User: How does an antibody grip a surface where a charged arginine lies among small, nonpolar helix residues? My target is the plasmid maintenance system killer from an unclassified Aureimonas, possibly one domain of it.

Target: MDIASIRHKALQDFAQTGRSKGLPGNLVGRLRNMLAYLNAIVTTEELKLPPNFGAHQLGGDRAGIWSLTLTKNWRMTFCINEALEIEDLDLEDYH

Starting antibody Fv: VH: EVQLVQSGAEVKKPGSSVKVSCKASGYTFTNYFINWVRQAPGQGLEWMGEILPNLGLKFYAQKFQGRVTITADKSTSTAYMELSSLRSEDTAVYYCARDLNIASDARALDYWGQGTTVTVSS VL: DIQMTQSPSSLSASVGDRVTITCRISENVDNAFAWYQQKPGKAPKLLIYAADNLEDGVPSRFSGSGSGTDFTLTISSLQPEDFATYYCQHNDDTRLTFGQGTKLEIK

Computed backbone of the complex, before any changes:
Amino acid sequence: MDIASIRHKALQDFAQTGRSKGLPGNLVGRLRNMLAYLNAIVTTEELKLPPNFGAHQLGGDRAGIWSLTLTKNWRMTFCINEALEIEDLDLEDYH
Amino acid sequence: EVQLVQSGAEVKKPGSSVKVSCKASGYTFTNYFINWVRQAPGQGLEWMGEILPNLGLKFYAQKFQGRVTITADKSTSTAYMELSSLRSEDTAVYYCARDLNIASDARALDYWGQGTTVTVSS
Amino acid sequence: DIQMTQSPSSLSASVGDRVTITCRISENVDNAFAWYQQKPGKAPKLLIYAADNLEDGVPSRFSGSGSGTDFTLTISSLQPEDFATYYCQHNDDTRLTFGQGTKLEIK
């Protein structure tokens, strides 16, 4: 899926340049793999294929937002629009 | 079938640059990392860096940071590695190789180019 | 930094022998590990990925085992075409790291 927008500035720089400044160092390898996977898939159903990603949609005030597990305390979150593009890609601390 | 075809052998002088090409076919070029690995005569394998062509996401080994530039041209399905400020110790065979499409954290280079010999001599 | 030791650096064996090559890593890399074969003048060839998965087209006499810090490549019955140099590889963060190699000579 095309990544149309990235909210997290350090993640945006990482996706464009590979520079990891401003990212937790222990996330860098996992971020590489998740970004590559998100780029390679063509359907929303494919988000759930890697069991270690913990892919699910949030509820309540955040209904429809996708969440992928980076670590115990960190998530990658995003929306998918009607054109099947990833929007508002972000990193969240879930402590 | 998956193929990676590299540009021909090069002879360079110290202080110059070399740009090696790697043309991919038989798969969706933009969806796999292309890695560059070199091997000096009689030596082991040394990872230099990689690129994901669709995002332009690239990583370099610390040893080559500042001297290596890895690029990709999506329209021709071709990756490039340029090494600047060449020294005699840069004499090696340079390989491009495809990384596995990643649903897992384990990596492996499943398809390799034939190699490009770069000789740096005065 | 993660350190990796491939051993032995060289060995000689006879056709039909069982051969083992080992890599030890200073930190746990789970199954982020692969094995390659390289014949003189040729590109490396992937044998084993994710520690113990045999790559398509690789003979079943090759196997990989181990997890975490200790990894082994085994050739159950050595053949003349197995004369080559073998490399282990792990990944950590965004880096790939190769072992120094094991040169296998057949007598």

Reply: It has to satisfy the charge while covering its nonpolar surroundings. At the start, heavy Glu50 and heavy Asp99 form salt bridges with target Arg32. Every structure and outcome here is computed, with no experiment to confirm it. Numbering is sequential along each chain; antibody residues are marked heavy or light, and all others are the target's.

User: What does heavy Asn31Gly/light Thr94Val do?

Reply: Heavy Asn31, in CDR-H1, rests on target Ala40, and light Thr94, in CDR-L3, on Arg32. The pair is predicted to strengthen binding and becomes the parent sequence. The glycine only grazes the target, the valine stays against Arg32, and light Asp93 gains contacts with Val28 and Gly29. The loops may settle more closely, but neither change can be credited alone.

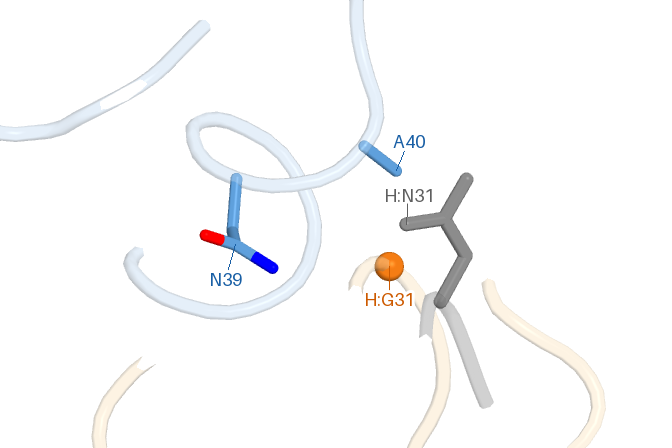
Heavy Asn31Gly near target Asn39 and Ala40, with the old side chain gray, the new orange and target residues blue. Throughout, dashed lines are the polar contacts of just the one model drawn; the text counts only contacts that most of the models share.

User: And heavy Ile102Pro, in CDR-H3?

Reply: The isoleucine has no steady target contact. Proline ranks better and is carried forward. It lies against target Ala36 and Tyr37, and its backbone accepts a hydrogen bond from Asn33. Its ring restricts the backbone, which may hold the loop in a shape that suits the helix.

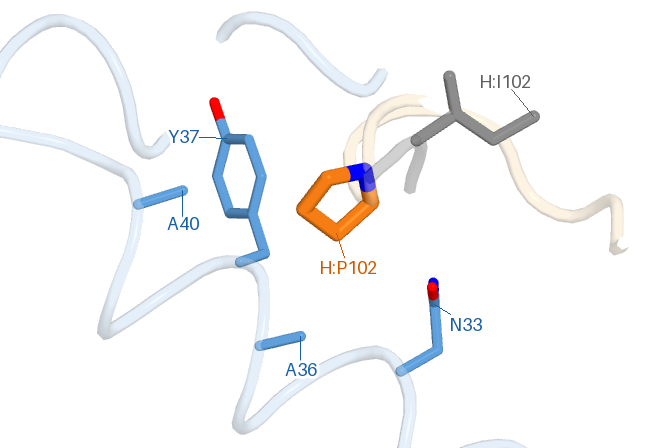
Heavy Ile102Pro with target Asn33, Ala36, Tyr37 and Ala40.

User: What about heavy Leu52Arg/Phe59Trp, in CDR-H2?

Reply: Heavy Leu52 touches target Ala36, while heavy Phe59 covers Phe14, Gly18 and Arg32. This ranks far worse, so the parent sequence stays. The pose is too uncertain to read contacts from; crowding and extra positive charge near Arg32 are only possible explanations.

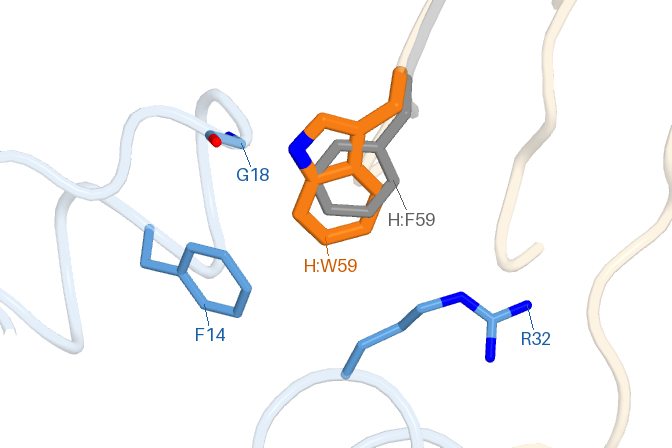
Heavy Phe59Trp, laid onto the parent sequence's pose, with target Phe14, Gly18 and Arg32.

User: How does heavy Leu55Val/Phe59Tyr/Pro102Arg fare?

Reply: Heavy Leu55 meets target Ile3, Leu35 and Asn39, the phenylalanine covers the Phe14 patch, and the proline sits on Ala36 and Tyr37. The changes are predicted to destabilize the complex greatly. Valine shifts to Ala15, tyrosine only skims its patch, and arginine finds no steady partner. Lost packing at several sites probably adds up.

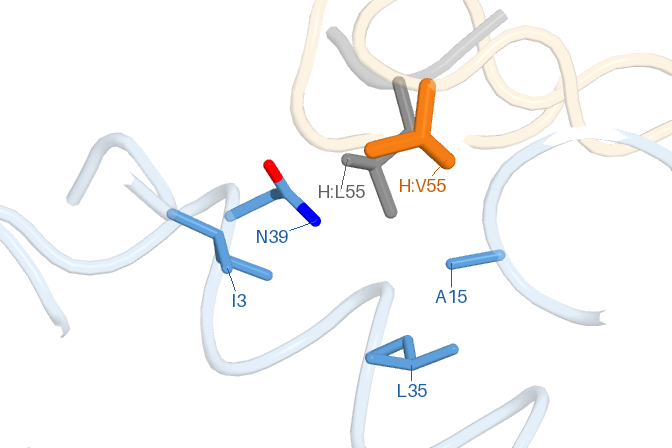
Heavy Leu55Val with target Ile3, Ala15, Leu35 and Asn39.

User: And heavy Asn54Lys/Phe59Tyr?

Reply: Heavy Asn54 hydrogen-bonds to target Asp2 and touches Asn39; the phenylalanine lies on Phe14, Gly18 and Arg32. Predicted binding weakens sharply. Yet lysine forms a salt bridge with Asp2, and tyrosine keeps the ring's contacts. Heavy Leu57 loses Phe14 and heavy Pro102 loses Tyr37, but the contacts do not clearly explain so large a drop.

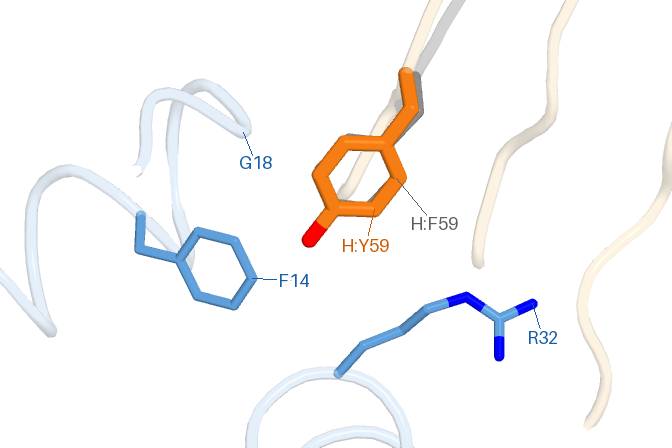
Heavy Phe59Tyr with target Phe14, Gly18 and Arg32.

User: What happens with heavy Asn54Ser/Leu55Ala/Phe59Leu?

Reply: Between them, the original residues reach target Asp2, Ile3, Leu35, Asn39 and the Phe14 patch. The variant ranks far worse. Serine still touches Asn39, but alanine and leucine hardly reach the target. These smaller side chains probably leave nonpolar surface uncovered.

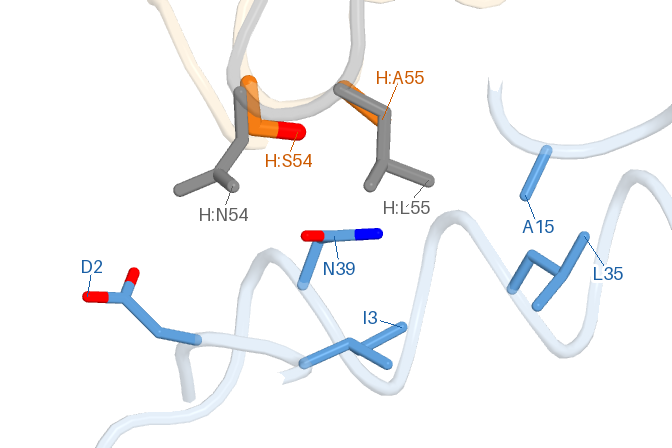
Heavy Asn54Ser/Leu55Ala with target Asp2, Ile3, Ala15, Leu35 and Asn39.

User: And heavy Gly31Asp/Asn54Trp/Pro102Glu?

Reply: The glycine grazes the helix around target Ala40, the asparagine meets Asp2 and Asn39, and the proline meets Asn33, Ala36 and Tyr37. A large destabilization is predicted. Aspartate and tryptophan both hydrogen-bond to Asn39, but glutamate has no lasting contact. Losing the proline may outweigh the new bonds.

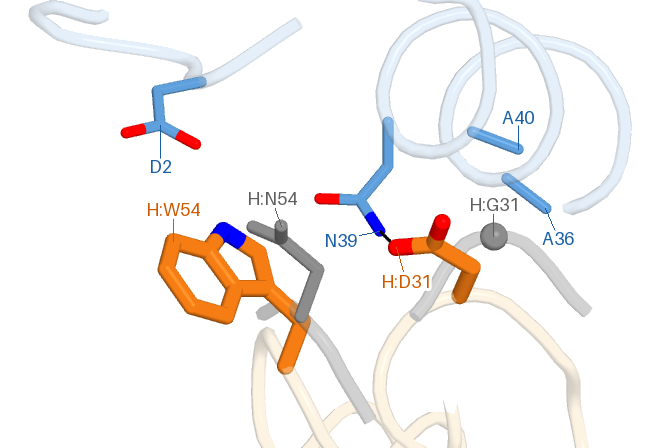
Heavy Gly31Asp/Asn54Trp with target Asp2, Ala36, Asn39 and Ala40.

User: What of heavy Gly31Phe/light Asp93Pro?

Reply: The glycine brushes target Ala36, Asn39 and Ala40, and light Asp93 leans on Val28. This pair ranks much worse. Phenylalanine reaches Ala40 and proline touches Gly29, while heavy Phe33 loses Ala36 and heavy Leu55 loses Ile3. Added bulk or a stiffer CDR-L3 may displace neighbouring loops.

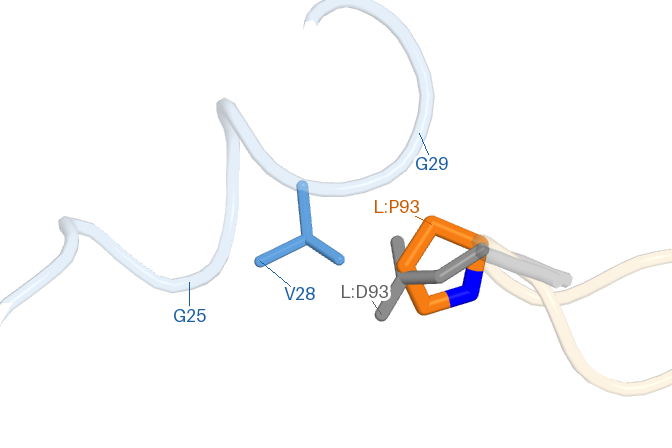
Light Asp93Pro with target Gly25, Val28 and Gly29.

User: How about heavy Leu52Tyr/Leu57Val/Asp105Glu?

Reply: Heavy Leu52 touches target Ala36, and heavy Leu57 touches Phe14 and Ala15. Heavy Asp105, in CDR-H3, pairs with Arg30 and hydrogen-bonds to Asn52. The set is predicted to weaken binding greatly. Tyrosine adds a hydrogen bond to the Ala36 backbone, but valine misses Phe14, and glutamate keeps Asn52 without the salt bridge. Preserving chemical character may not suffice when reach changes.

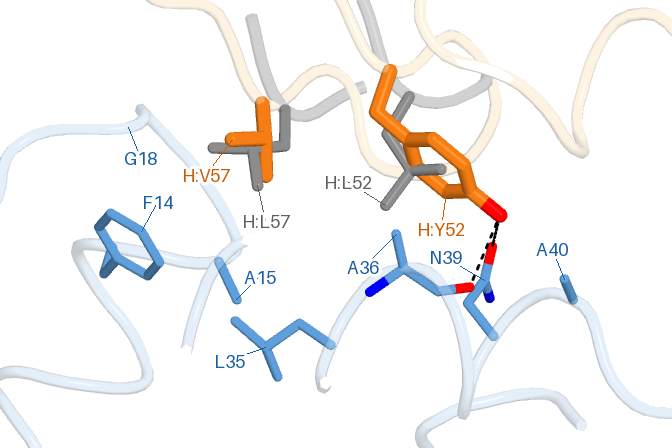
Heavy Leu52Tyr/Leu57Val with target Phe14, Ala15, Ala36 and Asn39.

User: And heavy Thr30Tyr/Asp105Ser?

Reply: Heavy Thr30 just brushes target Asn39, while the aspartate engages Arg30 and Asn52. The result ranks far worse than the parent sequence. Tyrosine remains peripheral, serine has no steady contact, and heavy Pro102 loses Tyr37. A looser CDR-H3 is a plausible cause.

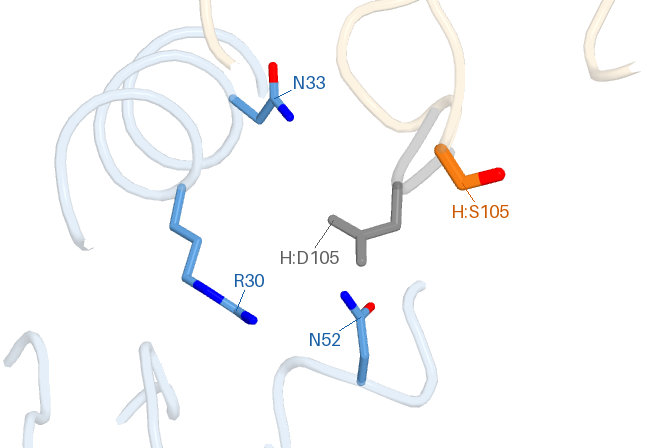
Heavy Asp105Ser with target Arg30, Asn33 and Asn52.

User: What does heavy Leu57Met do alone?

Reply: The leucine rests on target Phe14 and Ala15. Predicted binding is essentially unchanged, and the parent sequence stays. Methionine keeps both contacts, extends to Arg32 and Leu35, and makes a backbone-to-backbone hydrogen bond with Ala15. Losses elsewhere may offset this: heavy Leu55 leaves Leu35, and heavy Pro102 loses its bond to Asn33.

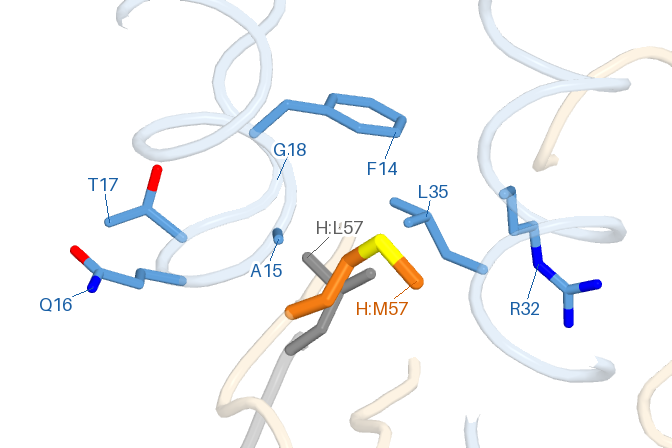
Heavy Leu57Met with target Phe14, Ala15, Arg32 and Leu35.

User: And heavy Phe59Asn/Arg107Lys?

Reply: The phenylalanine covers target Phe14, Gly18 and Arg32; heavy Arg107 lies against Arg32 despite their like charges. The pair is predicted to destabilize the complex severely. Lysine behaves much as the arginine does, whereas asparagine only grazes Gly18. That points to the missing ring, though this round does not isolate it.

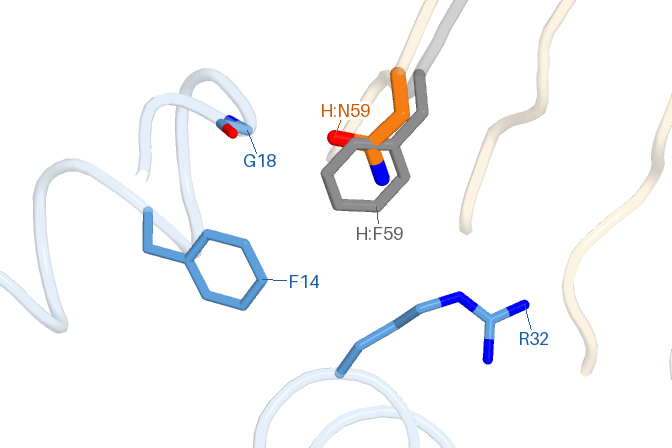
Heavy Phe59Asn with target Phe14, Gly18 and Arg32.

User: What about heavy Gly31Asn/Leu57Met/Asn101Gln?

Reply: The glycine skims the helix, the leucine touches target Phe14 and Ala15, and heavy Asn101 has no steady partner. Together the changes are predicted to strengthen binding, giving a new parent sequence. The restored asparagine hydrogen-bonds to Asn39 and touches Ala40, methionine again extends its reach, and glutamine makes no lasting contact. Heavy Asn54 and the heavy Thr30 backbone also bond to Asn39. Since methionine alone is neutral, the gain probably needs at least one of the other changes, perhaps through this polar network.

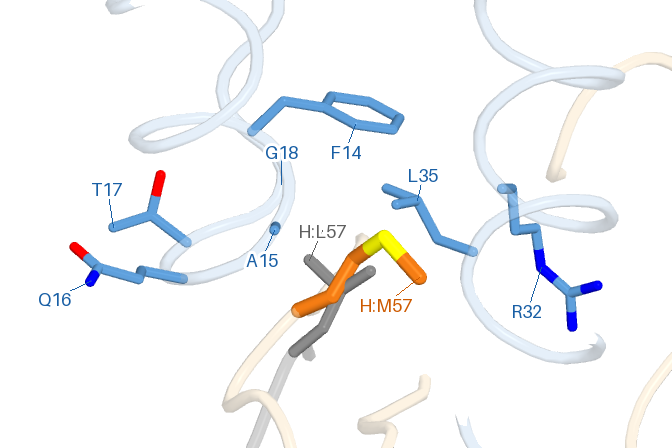
Heavy Leu57Met beside target Phe14, Ala15, Arg32 and Leu35.

User: How does heavy Leu52Ile/Gly56Tyr/Asp105Asn compare?

Reply: The leucine touches target Ala36, the glycine brushes Ala15 through Thr17, and the aspartate now hydrogen-bonds to Asn33. This ranks far worse. Isoleucine and asparagine preserve their contacts and tyrosine grazes Gln16, but heavy Met57 loses Arg32 and CDR-H3 loses some packing. Replacing a flexible glycine or removing a charge could be responsible; the contacts do not settle it.

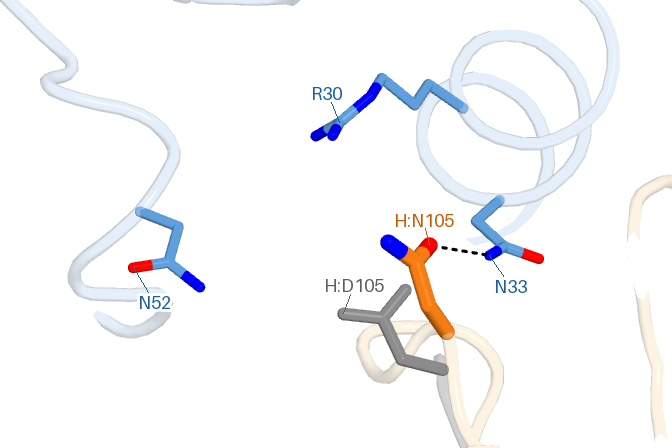
Heavy Asp105Asn with target Arg30, Asn33 and Asn52.

User: And heavy Glu50Asp/heavy Phe59Leu/light Asp93Tyr?

Reply: The glutamate pairs with target Arg32, the phenylalanine covers the Phe14 patch, and light Asp93 now touches Gly29. Much weaker binding is predicted. Heavy Asp50 keeps a salt bridge to Arg32, but heavy Asp99 loses its own. Leucine retains only Arg32, and tyrosine stays on Gly29. Both charge pairing and nonpolar cover seem to suffer.

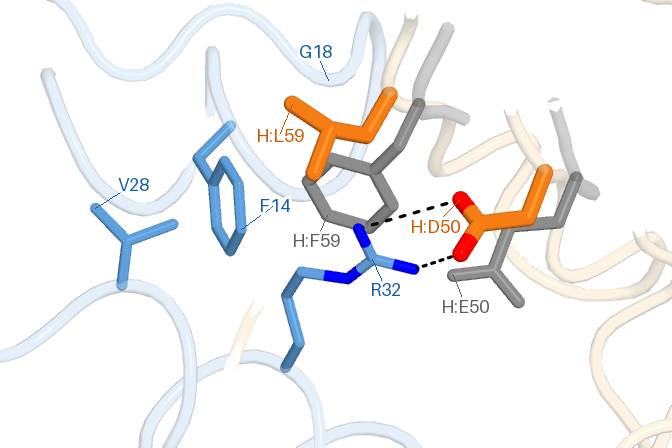
Heavy Glu50Asp/Phe59Leu with target Phe14, Gly18, Val28 and Arg32.

User: What does heavy Phe33Ala do?

Reply: This CDR-H1 ring lies against target Arg32. The change is predicted to destabilize the complex and is not kept. Alanine scarcely reaches Arg32, and the hydrogen bonds around Asn39 disappear. The ring probably both covers the arginine and helps position nearby loops.

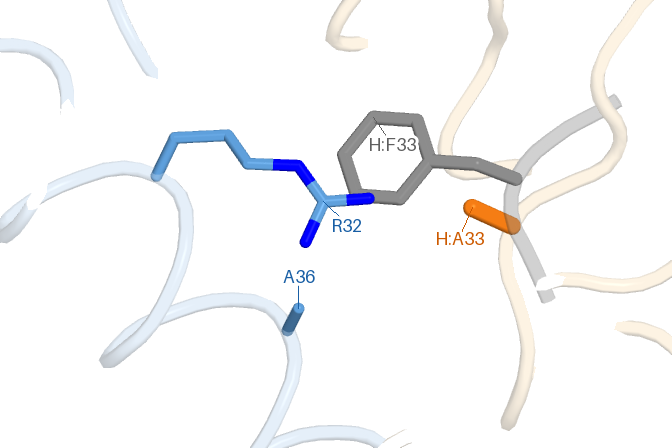
Heavy Phe33Ala with target Arg32 and Ala36.

User: And heavy Ala103Gly?

Reply: The alanine nestles against target Asn33, Ala36 and Tyr37. Glycine ranks about the same, leaving the parent sequence in place. Those contacts become faint, and heavy Ser104 loses its backbone hydrogen bond to Asn33, so these interactions apparently contribute little on balance.

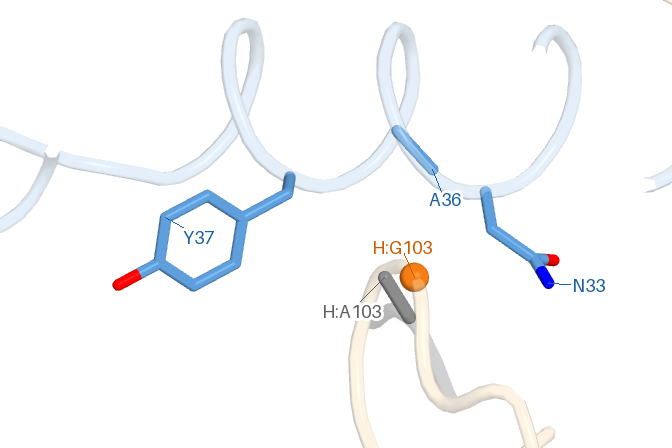
Heavy Ala103Gly with target Asn33, Ala36 and Tyr37.

User: Which design is best overall, and what does this target want?

Reply: The best carries heavy Leu57Met/Asn101Gln/Ile102Pro and light Thr94Val, with heavy position 31 back to asparagine. It ranks far better than the start, and its interface is confidently predicted.

Its sequence: VH: EVQLVQSGAEVKKPGSSVKVSCKASGYTFTNYFINWVRQAPGQGLEWMGEILPNLGMKFYAQKFQGRVTITADKSTSTAYMELSSLRSEDTAVYYCARDLQPASDARALDYWGQGTTVTVSS VL: DIQMTQSPSSLSASVGDRVTITCRISENVDNAFAWYQQKPGKAPKLLIYAADNLEDGVPSRFSGSGSGTDFTLTISSLQPEDFATYYCQHNDDVRLTFGQGTKLEIK

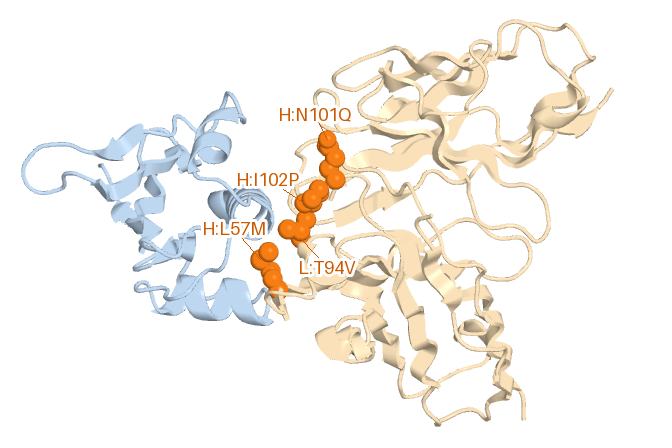
The whole final complex, with the target pale blue, the antibody pale orange and side chains that differ from the start as orange spheres.

The predictions favor surrounding target Arg32 with acids, heavy Glu50 and heavy Asp99, and aromatic rings, heavy Phe33 and heavy Phe59. Heavy Phe33 has support from a single change. Every replacement of heavy Phe59, even tyrosine, ranks far worse, though always alongside other changes.

Along the helix, they favor proline at heavy 102, the only gain traced to one change, and asparagines at heavy 31 and 54 to hydrogen-bond with target Asn39. Nonpolar cover comes from leucines at heavy 52 and 55, with leucine or methionine at heavy 57 reaching target Phe14. Heavy 103 accepts alanine or glycine.

With less certainty, because the changes come in groups, they argue against shortening heavy 55 or 57, replacing heavy Leu52 or heavy Asp105, and putting a charge at heavy 102. They also discourage trading close packing for an extra hydrogen bond or salt bridge.